# A nanobody against LYR motif-containing protein 2, substitution by substitution

The starting design was a 121-residue nanobody that rested its three CDR loops against a mostly helical surface of LYR motif-containing protein 2 from Clupeocephala. No experiments were involved: all structures and binding effects here are computational predictions.

Target sequence, possibly a single domain of the protein: MAVSRLPAAALSLKQFLQRQKVLGVYRDLLRSIRKIPIESDRRYLRDWAREEFKRNKSETDQDVIRMMITQAHNHLEDLRRSLALAGC

Starting nanobody: QVQLVESGGGVVQPGRSLRLSCAASGFSFRLFNMGWYRQAPGKQRELVARIRALSGSTNYADSVKGRFTISRDNSKNTMYLQMNSLKPEDTAVYYCAARLILSTSGEYDYWGQGTQVTVSS

Computed backbone of the complex, before any changes:
């Protein structure tokens, strides 16, 4: 009964699950950004990330969304590695 | 407004050294992967060296390994290229380039205007 638990916006189950994946990536990105030691750098990346999600949230092509999620995961892992090597 | 400005180019004899600088403004320099590219007349632009944001890891083209050293000073918002043992083949316009660490684009987003390096006797 996944449809009965969705917002009134009438999202399909597939669209809802994709949206949850996108939100998960965004939360992980924000979590990693908190580890950056300088506040102006954190603010710059948060602002950039917010604009990227605003641009992407209107996308409905499932293949494009899958590619965006994959690329975001790759960049998130690169950020995590870079922070670890810098001692963060 | 992002700006990259190269300096330090010139005319030098083979075997000499030059140090290029790339001064950056208008962005959080610490968060950008940076690189040096060069283009000789009639040739394709090629990567010379790059240095990652945060970790500072470097990568060099085979043709310059052991002779060139890329570095960055985040406190001065400046990237450098130390070019030793210069050869006539190093003659080119040298460009600095920058890309935000999380950008999804495959190419560098910002480029400088270039500085000429000429190695001749």
């Amino acid at each position: 009964m996944a449809v009965s638990r969705l917002p009134a916006a009438a999202l399909s189950l597939k669209q809802f699950l994709q949206r949850q994946k996108v939100l998960g990536v965004y939360r992980d990105l924000l979590r990693s950004i908190r580890k950056i030691p300088i506040e102006s750098d954190r603010r710059y990346l948060r602002d950039w990330a917010r604009e990227e999600f605003k641009r992407n949230k209107s996308e409905t092509d499932q293949d494009v969304i899958r590619m965006m999620i994959t690329q975001a995961h790759n960049h998130l892992e690169d950020l995590r590695r870079s922070l670890a090597l810098a001692g963060c | 407004q992002v700006q990259l400005v190269e300096s330090g180019g010139g005319v030098v004899q083979p075997g000499r050294s030059l140090r290029l600088s790339c001064a950056a403004s208008g962005f959080s320099f610490r968060l950008f992967n940076m690189g040096w590219y060069r283009q000789a007349p009639g040739k394709q632009r090629e990567l010379v060296a790059r240095i990652r944001a945060l970790s500072g890891s470097t990568n060099y083209a085979d043709s310059v390994k052991g002779r060139f050293t890329i570095s960055r000073d985040n406190s001065k918002n400046t990237m450098y290229l130390q070019m030793n043992s210069l050869k006539p083949e190093d003659t080119a316009v040298y460009y600095c380039a920058a890309r935000l660490i999380l950008s999804t684009s495959g190419e560098y987003d910002y480029w400088g205007q270039g500085t000429q390096v000429t190695v001749s006797s």

Numbering runs sequentially along each chain and follows no antibody scheme. In the binder's CDR1, Ser28 and Phe32 lay against target Tyr44, and Leu31 touched target Asp41, Tyr44 and Leu45. Binder Arg30 leaned on target Ile38 and formed a salt bridge with Asp41. In CDR2, Arg52 paired with target Asp78, Leu54 met target Ser82 and Leu83, and Ser55 met target Ser82 and Leu85.

In CDR3, Leu100 sat on target Tyr44, Leu45 and Trp48, while Leu102 reached target Leu29, Trp48, His75 and Leu79. Binder Ser103 made a backbone hydrogen bond to target His75. Each variant below was made from, and compared with, the best design at that point, called the parent.

## CDR3 and the surface around target Trp48

Introduced into the parent, tyrosine in place of Leu100 and lysine in place of Leu102 produced a large loss in predicted binding. The variant could not be placed reliably, so its contacts are unknown. Burying a charge among the mostly nonpolar target residues that had surrounded Leu102 was a plausible cost, though the tyrosine may also have contributed.

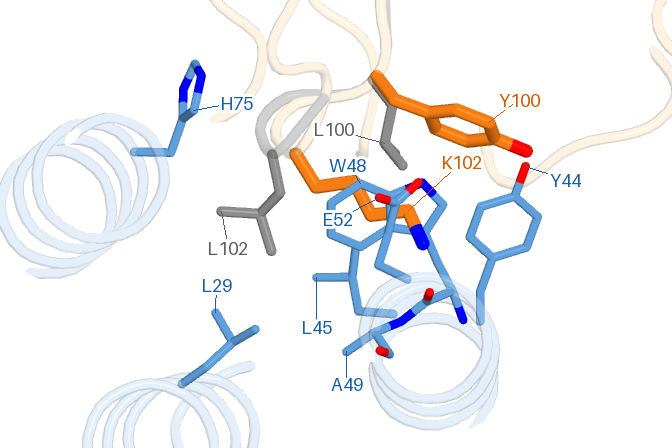
Tyrosine in place of Leu100 and lysine in place of Leu102, overlaid on the parent's pose near target Tyr44, Trp48 and His75, with old side chains gray, new ones orange and target residues blue. Only one of the repeated predictions is pictured each time, with dashes for its possible hydrogen bonds; the discussion ignores those that don't recur across predictions.

With alanine in place of Leu100 and valine in place of Leu102, the complex was predicted to hold together less tightly than the parent's. No dependable pose emerged here either. Both substitutions kept the loop nonpolar but shortened its side chains, which suggests that reach mattered as well as hydrophobicity.

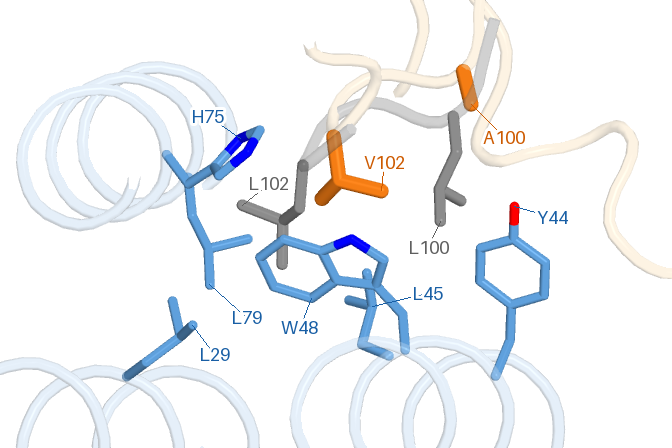
Alanine in place of Leu100 and valine in place of Leu102, with target Leu29, Tyr44, Trp48 and Leu79.

For phenylalanine in place of both Leu100 and Leu102, the direction of predicted binding was sharply upward, and this variant became the parent. Phe100 kept the leucine's target partners. Phe102 did too, adding target Leu45 and a backbone hydrogen bond to His75.

Elsewhere, binder Phe32 left target Tyr44, binder Leu54 left target Leu83, and Ser103 gave up its backbone bond to His75. The larger, flat rings probably covered this leucine-rich and aromatic surface well enough to outweigh those losses, although this comparison could not divide the credit between them.

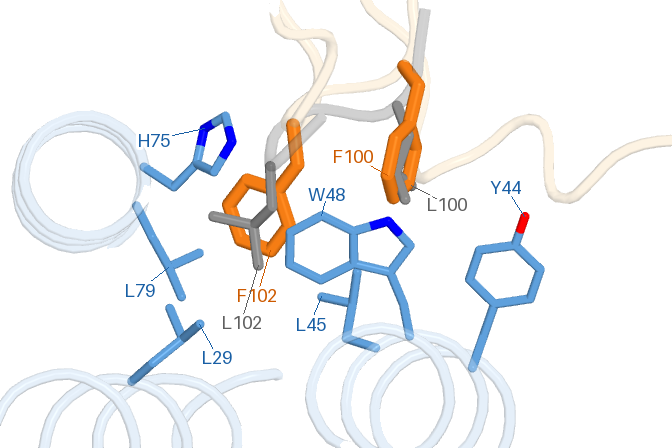
Phenylalanine in place of Leu100 and Leu102, among target Leu29, Tyr44, Leu45, Trp48, His75 and Leu79.

Glutamine in place of Leu54, together with methionine in place of Phe102, was predicted to make the nanobody a much looser binder. In the parent, Leu54 touched only target Ser82, whereas Phe102 spanned a broad patch. That makes the missing ring the likelier cause, but there was no trustworthy pose to check it against.

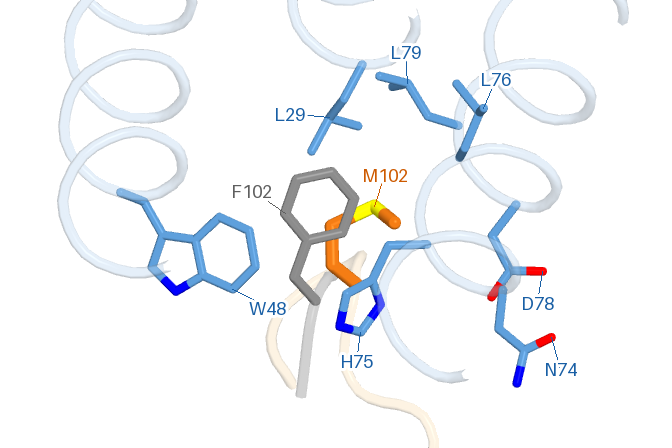
Methionine in place of Phe102, overlaid on the parent's pose near target Leu29, Trp48, His75 and Leu79.

## The flanks: target Asp41, Tyr44 and Gln71

Given lysine in place of Leu31, the variant was expected to fall far short of the parent in binding. The leucine had rested on target Asp41, Tyr44 and Leu45, and the variant's placement was uncertain. A lysine might seem a good partner for Asp41, but nonpolar contact with Tyr44 and Leu45 was apparently worth more, and binder Arg30 already paired with that acid.

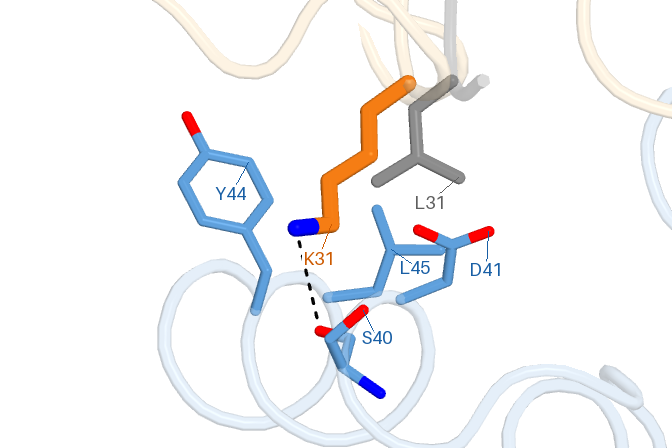
Lysine in place of Leu31, beside target Ser40, Asp41, Tyr44 and Leu45.

Serine in place of Thr104 produced a gain in predicted binding and was carried forward. The threonine had pressed against target Gln71, while the serine, smaller by a methyl group, only grazed it. The contacts do not explain why this helped.

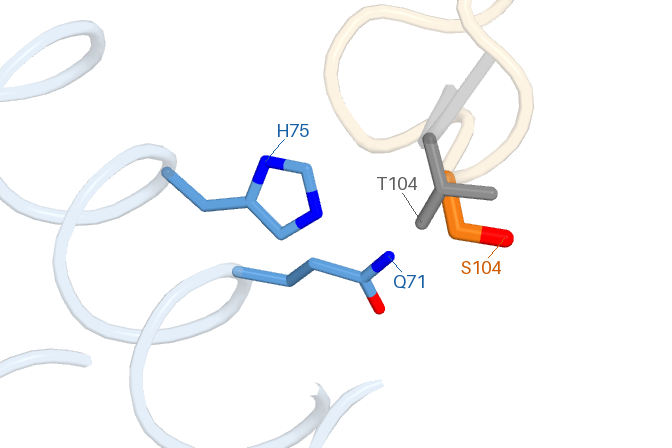
Serine in place of Thr104, near target Gln71 and His75.

The variant with leucine in place of Arg30 was modelled as binding far less tightly than the parent. Leu30 still touched target Asp41, but the salt bridge and the contact with target Ile38 were gone. Binder Ser28 gained a hydrogen bond to Asp41, and binder Phe32 returned to target Tyr44, without making up the difference. Arginine's charge and length both seem to have suited this spot.

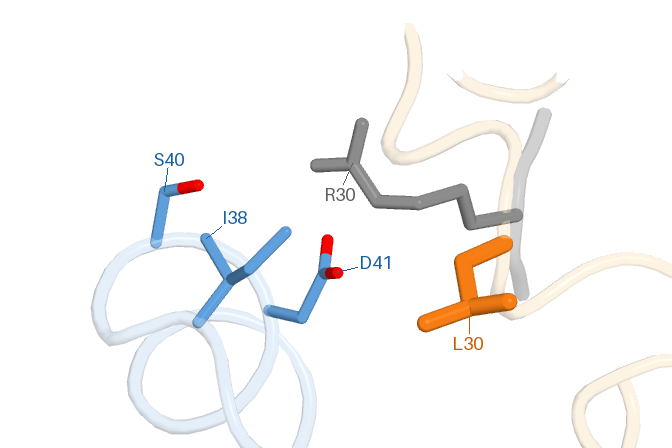
Leucine in place of Arg30, near target Ile38, Ser40 and Asp41.

With alanine in place of Ser28 and isoleucine in place of Arg99, predicted binding moved upward, and both substitutions entered the parent. Ala28 settled against target Tyr44, which the serine had only brushed, and binder Ser104 came into fuller contact with target Gln71. Position 99 had no lasting target contact before or after. A methyl group against an aromatic ring is a reasonable explanation, but an indirect effect of Ile99 on the shape of CDR3 is also possible.

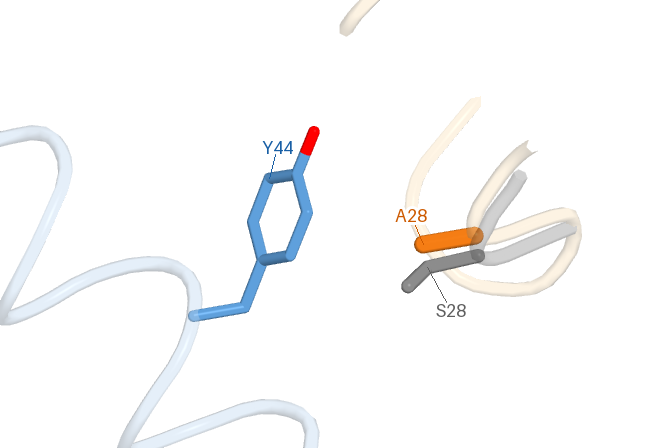
Alanine in place of Ser28, beside target Tyr44.

Glutamine in place of Leu31 made for a much looser binder in the prediction. Gln31 stayed against target Tyr44 and Leu45 and hydrogen-bonded to Asp41, while binder Ser103 and Ser104 gained backbone bonds to target His75 and Gln71, respectively. However, neighbouring Arg30 lost its close fit against target Ile38 and Asp41, along with a hydrogen bond it made to target Ser40 in the parent. As with lysine, a polar side chain seemed a poor exchange for leucine, even with new hydrogen bonds on offer.

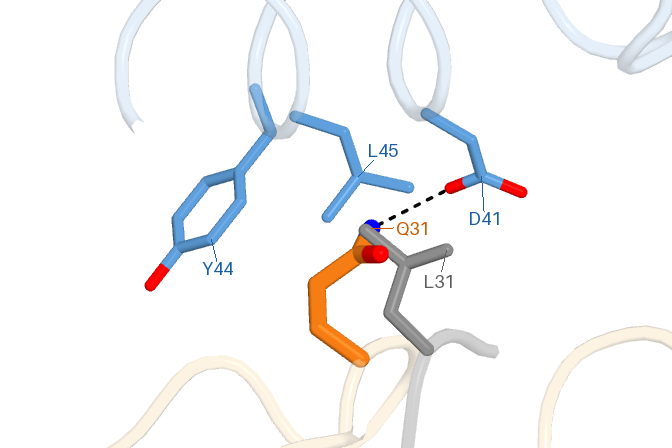
Glutamine in place of Leu31, with target Asp41, Tyr44 and Leu45.

## CDR3 between target Leu45 and His75

Given tyrosine in place of Phe100 and glycine in place of Ser103, the variant was expected to bind far more weakly than the parent. Tyr100 kept the ring's contacts with target Tyr44, Leu45 and Trp48. Gly103 lost the serine's faint touch on target His75, and binder Ser104 no longer lay against target Gln71. The cost could have come from a partly buried hydroxyl, a more flexible loop, or both.

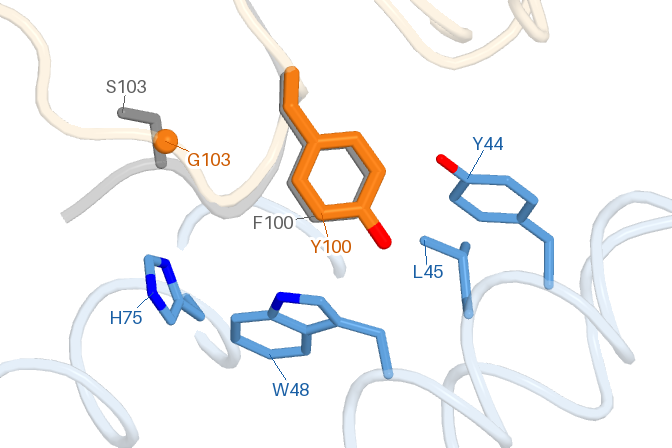
Tyrosine in place of Phe100 and glycine in place of Ser103, with target Tyr44, Leu45, Trp48 and His75.

Introduced together, tyrosine in place of Phe100 and methionine in place of Phe102 caused a large drop in computed binding. Tyr100 again kept the same partners. Met102 retained target Leu45, Trp48 and His75, including the backbone bond, but no longer met Leu29 or Leu79. Poorer filling of that patch is a likely contributor, though the tyrosine remained a suspect too.

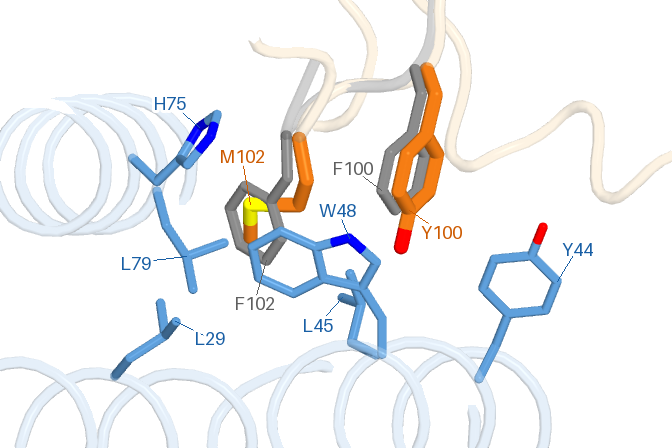
Tyrosine in place of Phe100 and methionine in place of Phe102, with target Leu29, Tyr44, Trp48 and Leu79.

The complex with leucine in place of Phe100 was predicted to be much less tight than the parent's. Where the ring had lain on target Tyr44, Leu45 and Trp48, the leucine could not be positioned with any certainty. This lone reversion isolated position 100: its phenylalanine mattered even with Phe102 present, presumably by offering a broader, more rigid face to the target's aromatics.

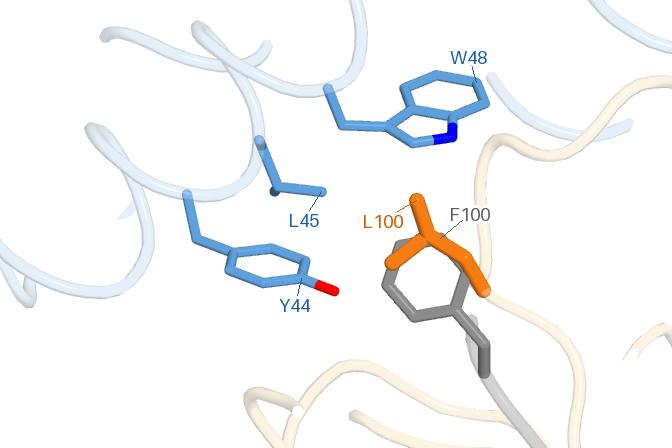
Leucine in place of Phe100, beside target Tyr44, Leu45 and Trp48.

For aspartate in place of Ile101 and leucine in place of Phe102, predicted binding went steeply downward. Both original residues had touched target Leu45, and the variant found no well-defined arrangement on the target. Putting a carboxylate beside that leucine while removing the adjacent ring could have hurt in two ways, which this variant did not separate.

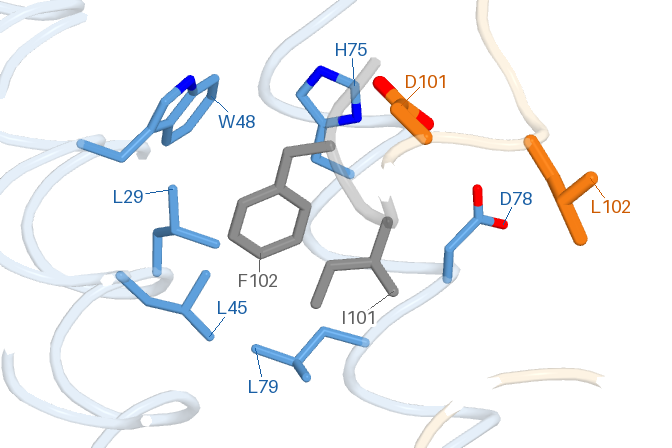
Aspartate in place of Ile101 and leucine in place of Phe102, overlaid on the parent's pose near target Leu29, Leu45, Trp48 and His75.

Tryptophan in place of Phe102, with glutamine in place of Ser103, was predicted to loosen binding greatly. Trp102 kept all of phenylalanine's partners and also reached target Ile33. Gln103 made no persistent contact, and binder Ser104 lost its packing against target Gln71. The bulkier ring may have crowded the site, or the glutamine may have disturbed the loop. Touching more of the target did not guarantee a better fit.

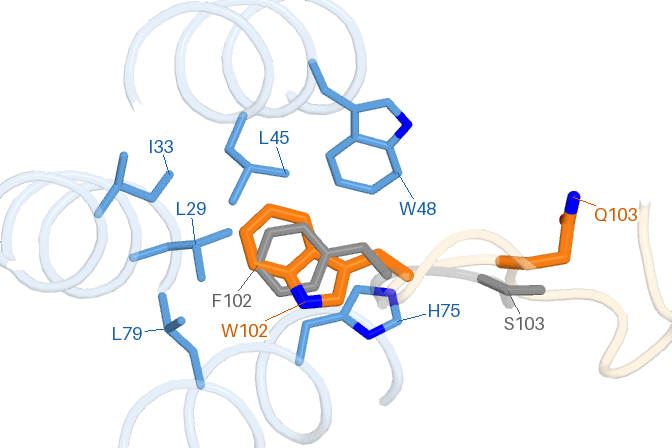
Tryptophan in place of Phe102 and glutamine in place of Ser103, with target Leu29, Ile33, Trp48 and His75.

With tyrosine in place of Ser103, the variant was expected to trail the parent in binding by a wide margin. The serine had only skimmed target His75, whereas Tyr103 lay against target Trp48 and hydrogen-bonded to it. Binder Arg52 also regained its salt bridge to target Asp78. In exchange, binder Arg30 lost its bond to target Ser40 and its packing against Asp41, and binder Ser55 left target Leu85. Changes at both ends of the interface suggest that making room for the ring shifted the whole nanobody.

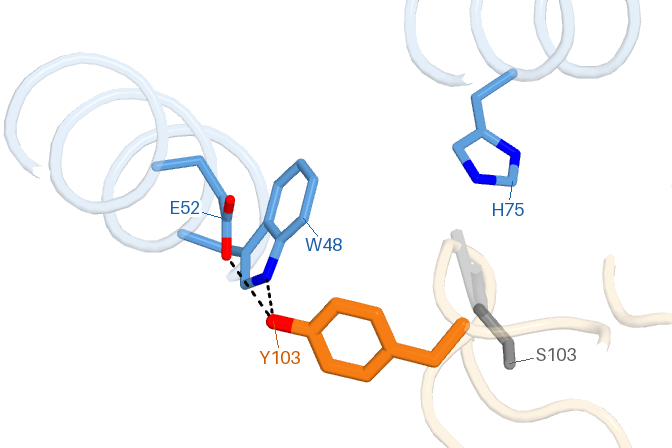
Tyrosine in place of Ser103, near target Trp48, Glu52 and His75.

## CDR2 and its neighbouring loops

Isoleucine in place of Ser55 produced a large loss in predicted binding. Both side chains touched target Ser82 and Leu85, so the contacts offer no explanation. One possibility is that the site had little room for a bulky, branched residue.

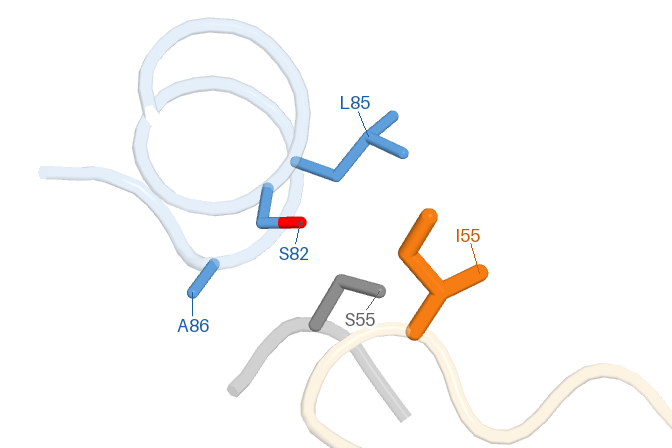
Isoleucine in place of Ser55, beside target Ser82, Leu85 and Ala86.

The variant with valine in place of Leu31 and arginine in place of Ser104 was computed to bind about as tightly as the parent, and it was not carried forward. Val31 preserved contact with target Asp41, Tyr44 and Leu45, consistent with a preference for nonpolar side chains there.

In this parent, Ser104 hydrogen-bonded to target Gln71 and His75. Arg104 made a backbone bond to Gln71 and a salt bridge with target Glu52, but also lay against the target's positively charged Arg55. Attraction and repulsion may have cancelled, as may the effects of the two substitutions.

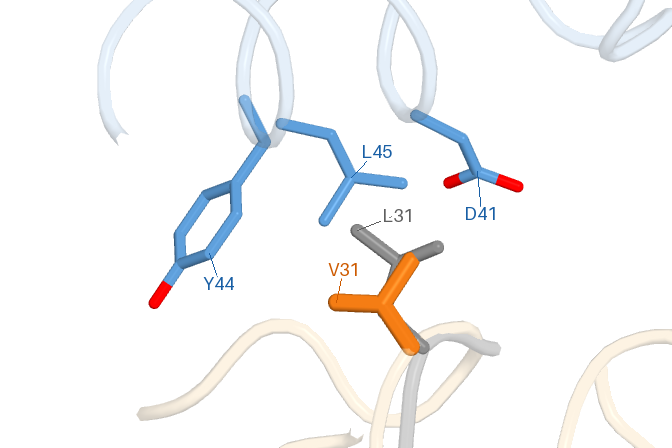
Valine in place of Leu31, with target Asp41, Tyr44 and Leu45.

With threonine in place of Arg52 and leucine in place of Phe102, predicted binding fell sharply. Binder Arg52 had been only in marginal contact with target Asp78 and Ser82, and Thr52 held on to neither. Leu102 kept target Trp48, His75 and Leu79 but lost Leu29, Leu45 and the backbone bond to His75. Binder Arg30 also lost its bond to target Ser40. The contacts point mainly to position 102, although removing a positive charge near Asp78 may have added to the loss.

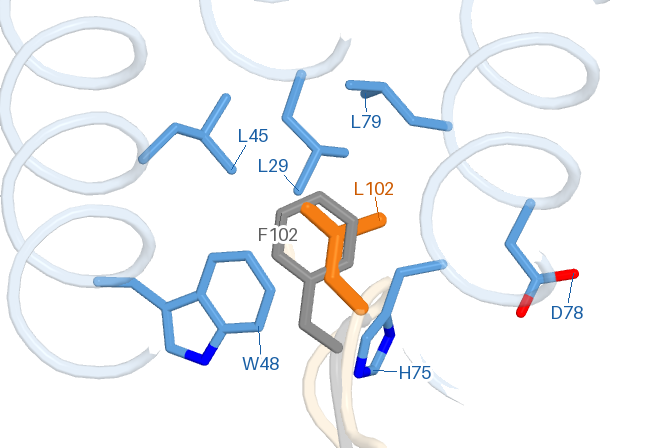
Leucine in place of Phe102, among target Leu29, Leu45, Trp48, His75 and Leu79.

## The interface as a whole

The best design combined alanine in place of Ser28, isoleucine in place of Arg99, phenylalanine in place of both Leu100 and Leu102, and serine in place of Thr104. It was predicted to bind far better than the starting nanobody, and its interface was modelled with confidence.

Final nanobody: QVQLVESGGGVVQPGRSLRLSCAASGFAFRLFNMGWYRQAPGKQRELVARIRALSGSTNYADSVKGRFTISRDNSKNTMYLQMNSLKPEDTAVYYCAAIFIFSSSGEYDYWGQGTQVTVSS

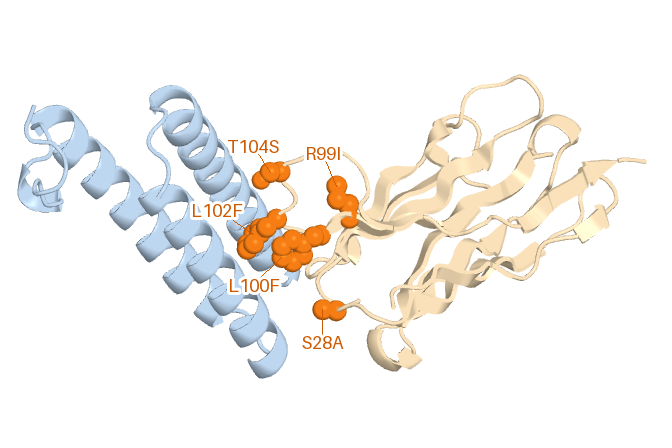
The final complex, with the target pale blue, the binder pale orange and side chains that differ from the start as orange spheres.

The predictions favored an interface centred on two binder phenylalanines: Phe100 against target Tyr44, Leu45 and Trp48, and Phe102 among target Leu29, Leu45, Trp48, His75 and Leu79. The evidence was most direct at position 100, since position 102 was never changed alone. In CDR1 they favored a long, positive side chain at 30 to pair with target Asp41, and an aliphatic one at 31. Small residues did well around the edges, with serine at binder positions 55, 103 and 104, and alanine at 28, whose benefit could not be separated from that of Ile99.

The predictions argued against lysine or glutamine at 31, losing the arginine at 30, and adding bulk at 55 or 103. Every variant that replaced either phenylalanine fared much worse, even when the replacement was another aromatic. An added hydrogen bond or salt bridge did not improve predicted binding when it came with disturbed packing elsewhere or a like charge close by.